# Nanobody swaps against a HicB antitoxin

The target is a HicB family antitoxin from a Pseudomonadota toxin-antitoxin system.

Target sequence: MLSYPAKILKDGDFFLVSFRDFYHEEPVTQGGTYEEALAMAADWLLSVATIAKEKQEELPQPSQAKN

Starting nanobody sequence: QVQLVESGGGLVQAGGSLRLSCAASGLISIIRRMAWFRRAPGKEREFVAAILLLGDSTYYADSVKGRFTISRDHAKNTVSLQMNSLRPEDTAVYYCAAGISDVVPRIGSGERYVYWGQGTRVTVSA

Modelled complex:
């Protein structure tokens, strides 16, 4: 299982989720609380992995917070 | 996987109306938004309208605001585009698209949509 670093930033009433490894780090999902945003991030990554498997495409290598 | 099938295209006189439908099937639980794009002959594909599936918020290209309405039918897993006051400039192949992101930035960018239908042709005669 690959682990991707997520950036979660508060923006108004929402916590926006982005990943430097996907979509040029633009926001891809959100939550109303930090905990909800974490759950949405995990769900989003699962969806991306499912799509990659369907299309027989490889996921990008995760960026490291530490390497 | 998700399959999208468009229907409702055809020939209509200017000033008339058409309703396009897009039926989604398969692993639809991962879809967060759906949209319509169109491609006129000799032009690049352009955004028409989108709907975020959580909360049903809608977004429109300026060229269709007030004339087109995107909506969805929760029971049938379909998204519709009601097109009123049609003009010859609306002539295009219309594509249904689905994405997994539920935020507004780049909602009109085709690259943010993962699944695409094969298109339905709309011809608006003068």
């Amino acid at each position: 299982m690959l682990s991707y670093p997520a950036k979660i930033l508060k923006d108004g009433d929402f916590f926006l989720v982005s990943f430097r490894d996907f979509y040029h780090e633009e926001p891809v999902t959100q939550g109303g609380t930090y905990e909800e945003a974490l759950a949405m991030a995990a769900d989003w990554l699962l969806s991306v992995a499912t799509i990659a498997k369907e299309k027989q495409e490889e996921l990008p290598q995760p960026s490291q917070a530490k390497n | 996987q998700v399959q999208l099938v468009e229907s409702g295209g055809g020939l209509v006189q200017a000033g008339g109306s058409l309703r396009l439908s897009c039926a989604a099937s398969g692993l639809i639980s991962i879809i967060r938004r759906m949209a319509w794009f169109r491609r006129a002959p000799g032009k690049e594909r352009e955004f028409v309208a989108a709907i975020l599936l959580l909360g049903d918020s809608t977004y429109y290209a300026d060229s269709v605001k007030g004339r087109f309405t995107i909506s969805r039918d929760h029971a049938k897993n379909t998204v519709s585009l009601q097109m009123n006051s049609l003009r010859p400039e609306d002539t295009a192949v219309y594509y249904c698209a689905a994405g997994i992101s539920d935020v507004v930035p780049r909602i009109g960018s085709g690259e943010r949509y993962v699944y695409w239908g094969q298109g339905t042709r709309v011809t608006v005669s003068a």

All structures and binding effects described here are computed predictions rather than measurements.

## Trial 1: V103H

The binder's V103, in CDR3, rests against target P27, V28, T29 and Q30. If we swap in histidine, does the binder hold on any differently?

Yes, it is predicted to lose hold, and no reliable bound arrangement emerges. A larger, polar ring may fit poorly against this strand. The starting design remains the parent sequence, the running best on which each trial is built and judged.

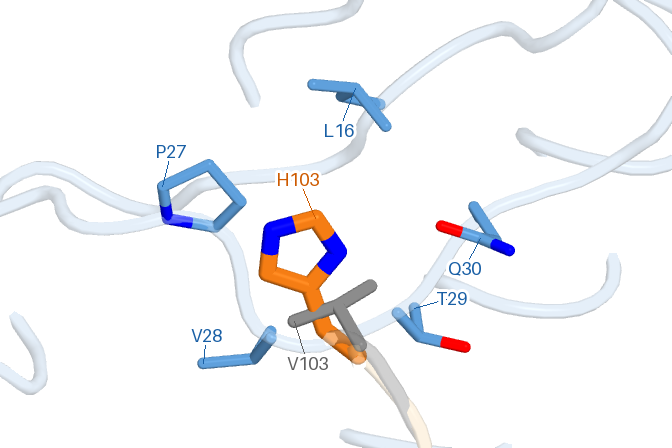
V103H beside target L16 and P27 to Q30, with the old side chain gray, the new one orange and target residues blue. In every panel, a dashed line is a polar contact in that particular model; the text goes by what most predictions agree on, which may be fewer bonds.

## Trial 2: R32D/R112W

Binder R32, in CDR1, forms a salt bridge with target D43. Binder R112, in CDR3, pairs with target E26, touches Y23 and hydrogen-bonds to the P27 backbone. Does R32D/R112W compromise recognition?

Yes, predicted recognition suffers, and the binder's placement becomes uncertain. Removing positive charges that face acidic residues is a likely cause, though neither swap can be singled out. The parent sequence stays.

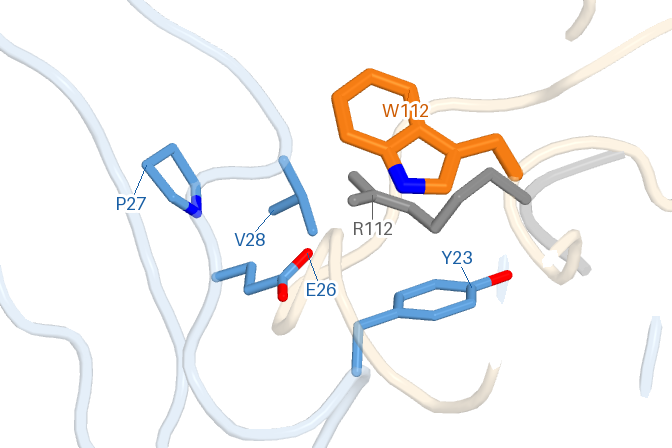
R112W overlaid on the parent's pose, near target Y23, E26, P27 and V28.

## Trial 3: V103N/Y115N

Binder V103 lies along target P27 to Q30, while binder Y115, in CDR3, hydrogen-bonds to target E54. Say we engineer asparagine into both positions. Gain, loss, or no real change?

A predicted loss, without a dependable pose. Asparagine may be too polar for the first site and too short for the second. Neither swap is kept.

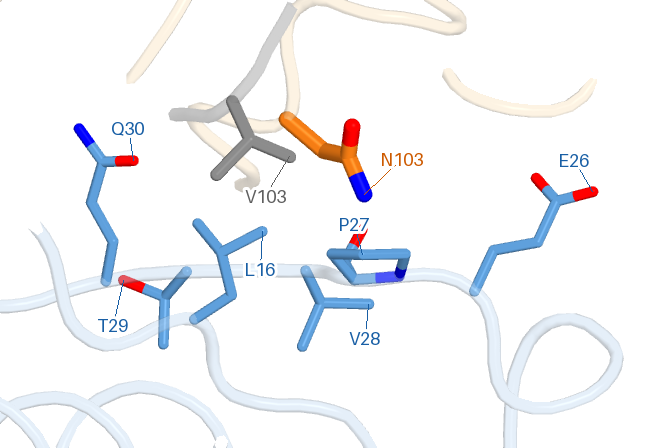
V103N overlaid on the parent's pose, near target L16 and E26 to Q30.

## Trial 4: D102N

Binder D102, in CDR3, bonds backbone to backbone with target V28, and both touches and hydrogen-bonds to T29. Is binding lower or higher after D102N?

Much higher, the prediction says. N102 keeps a hydrogen bond to target T29 and trades the V28 bond for bonds with Q30. Binder S101 gains a hydrogen bond to target W44, and binder P105 replaces V103 against target P27. Dropping the charge while staying polar probably helps the loop settle against the strand. D102N joins the parent sequence.

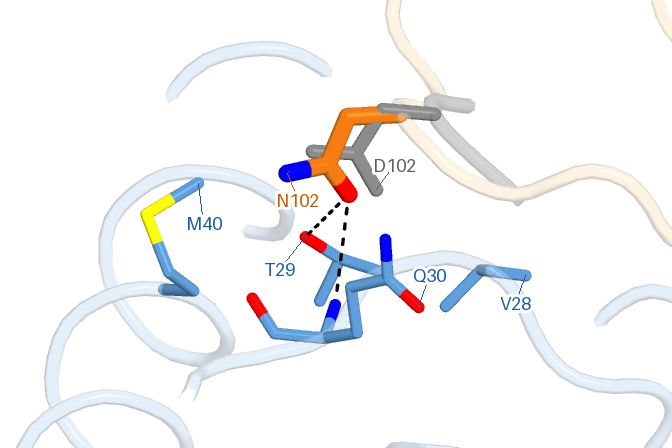
D102N with target V28, T29, Q30 and M40.

## Trial 5: R106A

Binder R106, in CDR3, leans on target E26 and forms a salt bridge with it. If we swap in alanine, does the hold change?

Not really; the modelled hold is about the same. A106 only grazes target E26, so the bridge seems dispensable here, perhaps because binder R112 also pairs with that glutamate. The parent sequence keeps R106.

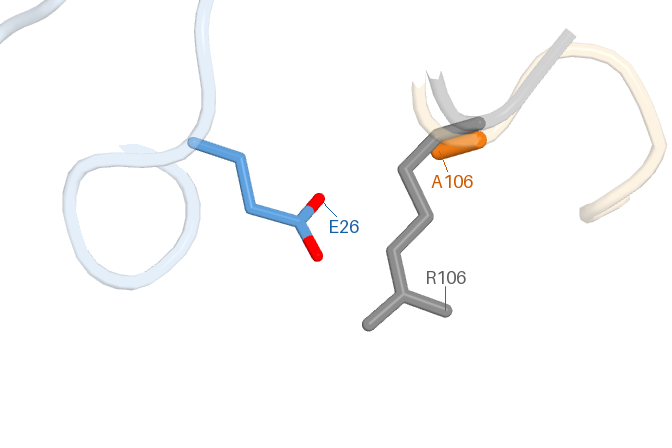
R106A with target E26.

## Trial 6: Y115V

Binder Y115 sits against target E54, on a helix, and hydrogen-bonds to it. Does Y115V compromise recognition?

Yes, computed recognition is weaker. V115 makes no lasting contact, and binder I100 loses touch with target I51. Valine presumably lacks the reach and the hydroxyl that suit this site. Y115 stays.

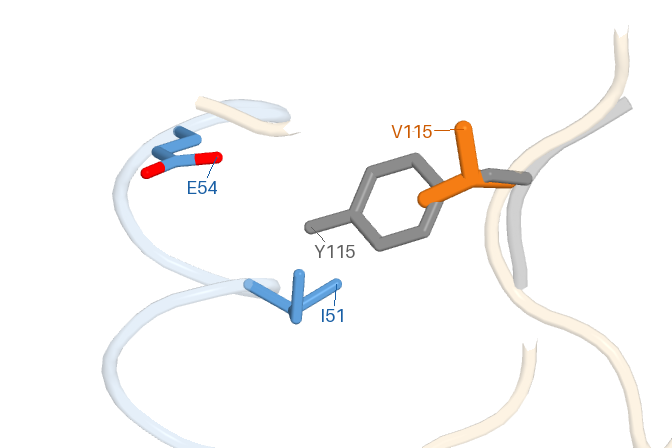
Y115V with target I51 and E54.

## Trial 7: V114D

Binder V114, in CDR3, touches target I51. Say we put aspartate there. Gain, loss, or no real change?

A predicted gain. D114 still meets target I51, and binder Y115 now does too. The negative charge may suit nearby target K55, although no salt bridge is seen. V114D enters the parent sequence.

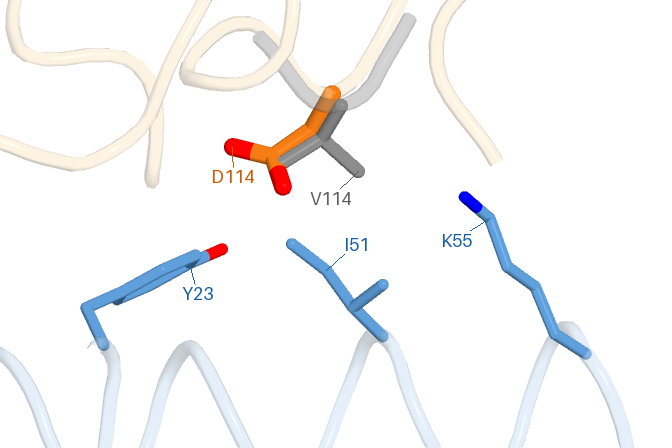
V114D with target Y23, I51 and K55.

## Trial 8: I30D/R112Q

Binder I30, in CDR1, contacts target I51, while binder R112 lies against target Y23 and pairs with E26. Is binding lower or higher after I30D/R112Q?

Predicted binding is far lower, with no trustworthy pose. A charge beside a nonpolar residue, the loss of a salt bridge, or both could be responsible. The parent sequence is unchanged.

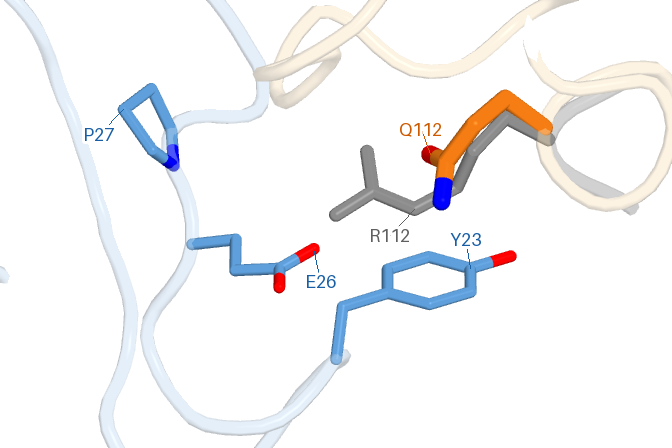
R112Q overlaid on the parent's pose, near target Y23, E26 and P27.

## Trial 9: V103L/R112E

Binder V103 covers target V28, T29 and Q30, and binder R112 engages target Y23 and E26. If we swap in V103L/R112E, does the binder hold on differently?

Yes, its expected hold weakens sharply. L103 shifts to target P27, V28 and T29, while E112 finds no stable partner. Other contacts rearrange: binder L54 meets target M40, for example, and binder I100 leaves target V48. Repulsion between binder E112 and target E26 is plausible, but leucine's share is unknown. Both swaps are dropped.

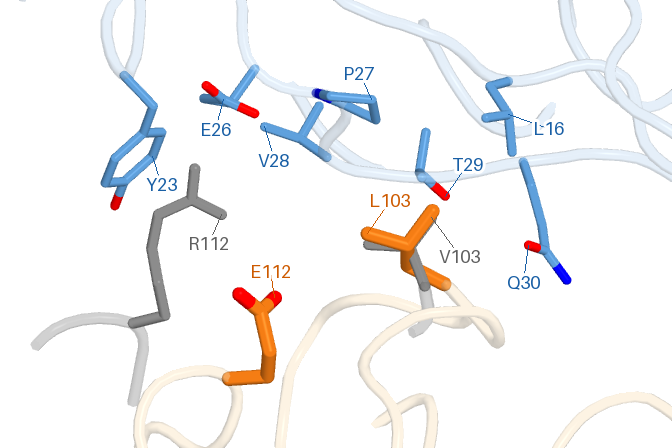
V103L/R112E with target L16, Y23 and E26 to Q30.

## Trial 10: N102M

Binder N102 hydrogen-bonds through its backbone to target Q30. Does N102M compromise recognition?

Yes, severely, in the prediction. M102 instead bonds backbone to backbone with target V28, as aspartate does. Since methionine is also uncharged, neutrality seems insufficient, and asparagine's small polar amide may matter. N102 stays.

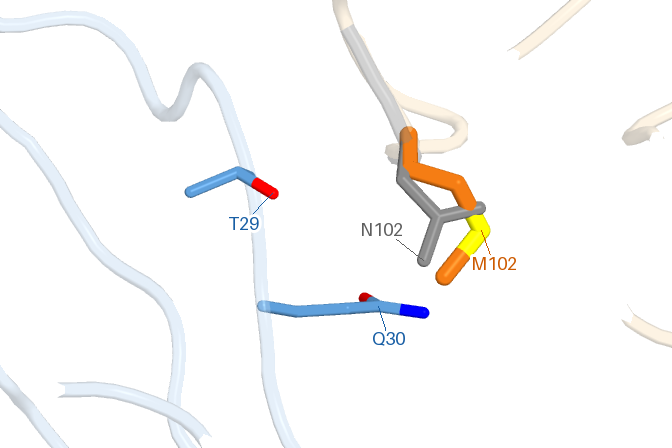
N102M with target T29 and Q30.

## Trial 11: R32L

Binder R32 makes a salt bridge with target D43. Say we engineer in R32L. Gain, loss, or no real change?

A large computed loss. L32 merely brushes target M40 and cannot pair with an acid. This single swap suggests that the salt bridge matters, and the parent sequence retains R32.

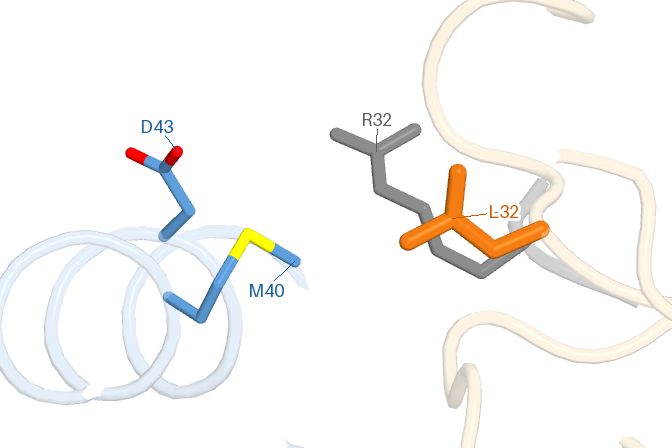
R32L with target M40 and D43.

## Trial 12: L54G/I100T

Binder L54, in CDR2, skims target M40. Binder I100, in CDR3, nestles against the target helix at W44, S47, V48 and I51. Is binding lower or higher after L54G/I100T?

Far lower, as modelled. G54 has no persistent contact. T100 touches target S47 and hydrogen-bonds to W44, but gives up V48 and I51. Binder S101 and P105 also lose their links to target W44 and P27, respectively. Reduced nonpolar packing is a likely cause, though glycine may contribute. Neither swap is kept.

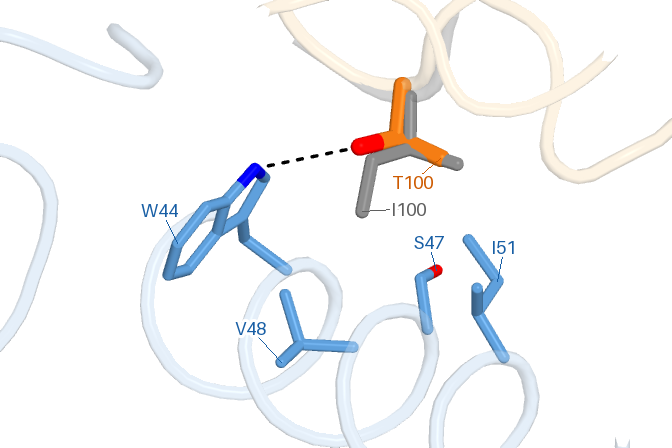
I100T with target W44, S47, V48 and I51.

## Trial 13: V103I/P105Q

Binder V103 rests on target V28, T29 and Q30, and its CDR3 neighbor P105 on target P27. If we swap in V103I/P105Q, does the hold change?

Yes, the binder is predicted to hold on better. I103 spans target P27 to Q30, and Q105 keeps the P27 contact. Binder S101 and R106 lose their packing against target V28 and E26, respectively. Isoleucine may cover the strand more fully, or replacing proline may relax the loop; the trial cannot separate them. Both join the parent sequence.

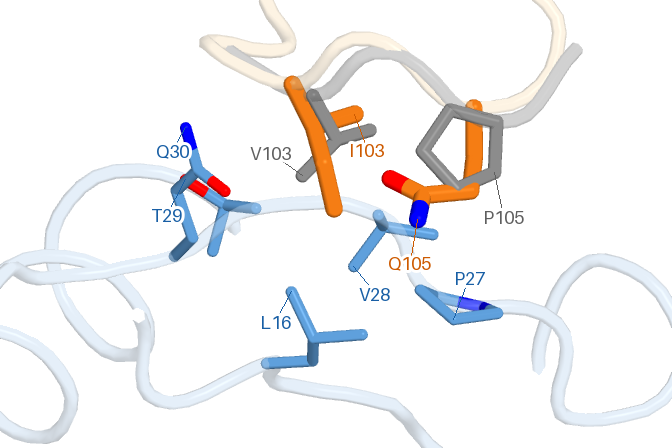
V103I/P105Q with target L16 and P27 to Q30.

## Trial 14: R106N

Binder R106 still forms a salt bridge with target E26. Does R106N compromise recognition?

Yes, predicted recognition falls steeply. N106 hardly reaches target P27. Binder S101 loses its hydrogen bond to target W44, while binder N102 gains bonds to target T29 and Q30. Because alanine is tolerated in trial 5, the missing bridge alone is a poor explanation. Asparagine may disturb the loop, or this parent sequence may depend more on arginine. R106 stays.

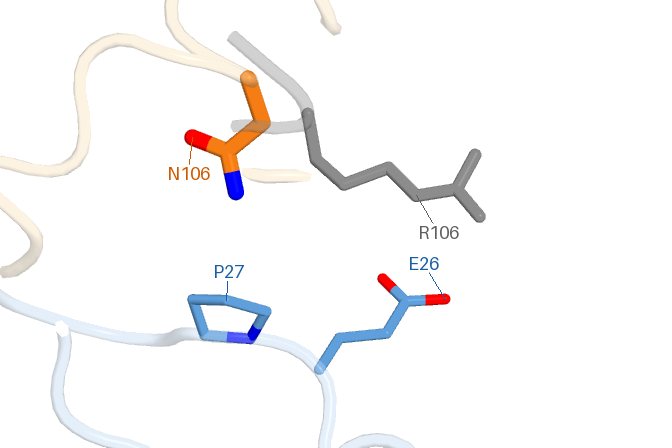
R106N with target E26 and P27.

## Trial 15: L52Y

Binder L52, in CDR2, makes glancing contact with target Q30. Say we introduce tyrosine. Gain, loss, or no real change?

A large predicted loss. Y52 has no consistent target contact, while binder N102 gains hydrogen bonds to target T29 and Q30. These contacts do not explain the result. The parent sequence keeps L52.

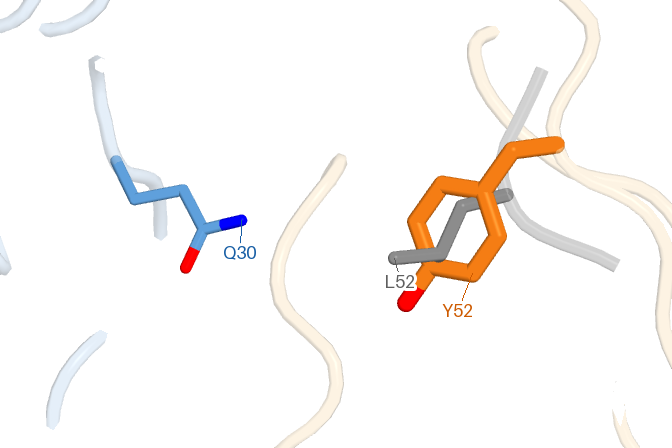
L52Y with target Q30.

## Trial 16: I30M/R112S

Binder I30 lightly touches target S47 and I51, and binder R112 meets target Y23 and pairs with E26. Is binding lower or higher after I30M/R112S?

Expected binding is much lower, and the binder cannot be placed reliably. Serine lacks arginine's reach and charge, which may account for this, but methionine could also contribute. Neither swap is carried forward.

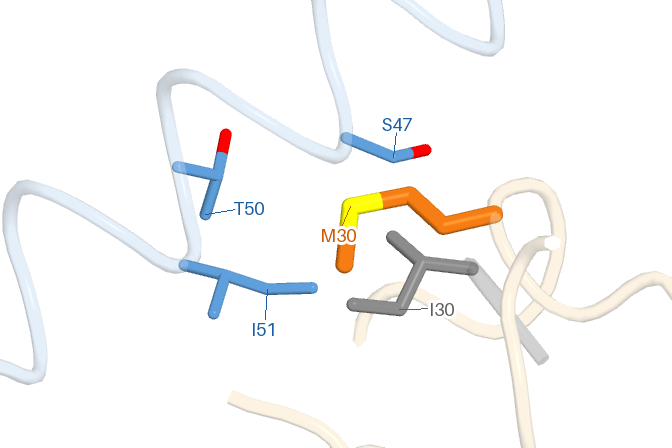
I30M with target S47, T50 and I51.

## The best design: D102N/V103I/P105Q/V114D

This variant ranks highest, with a confidently modelled interface and far better predicted binding than the start.

Final sequence: QVQLVESGGGLVQAGGSLRLSCAASGLISIIRRMAWFRRAPGKEREFVAAILLLGDSTYYADSVKGRFTISRDHAKNTVSLQMNSLRPEDTAVYYCAAGISNIVQRIGSGERYDYWGQGTRVTVSA

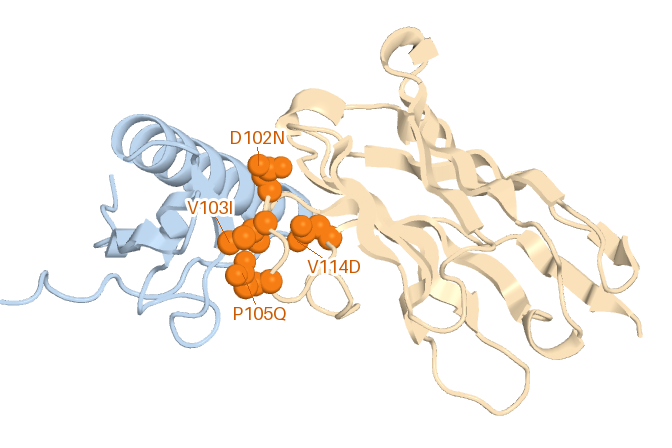
The whole complex, target pale blue and binder pale orange, with the D102N/V103I/P105Q/V114D side chains as orange spheres.

## What this target wants from a binder

Along the target's helix, the predictions favor arginine at binder position 32, facing target D43, and a sizable nonpolar side chain at binder 100, against target W44, V48 and I51. Near target I51 and E54, they prefer the binder's aspartate at 114 and tyrosine at 115 to valine.

Along target P27 to Q30, they favor a small neutral amide at binder 102 and a branched nonpolar residue at 103, best as isoleucine together with Q105. Binder R112 appears to suit target Y23 and E26: every variant replacing it fares worse, although each carries another swap.

On the binder, the predictions argue against removing the charge at 32 or 112, placing polar residues at 100 or 103, or using aspartate or methionine at 102. They also disfavor tyrosine at 52 and asparagine at 106, so a faint or seemingly dispensable contact does not mean that any side chain will do.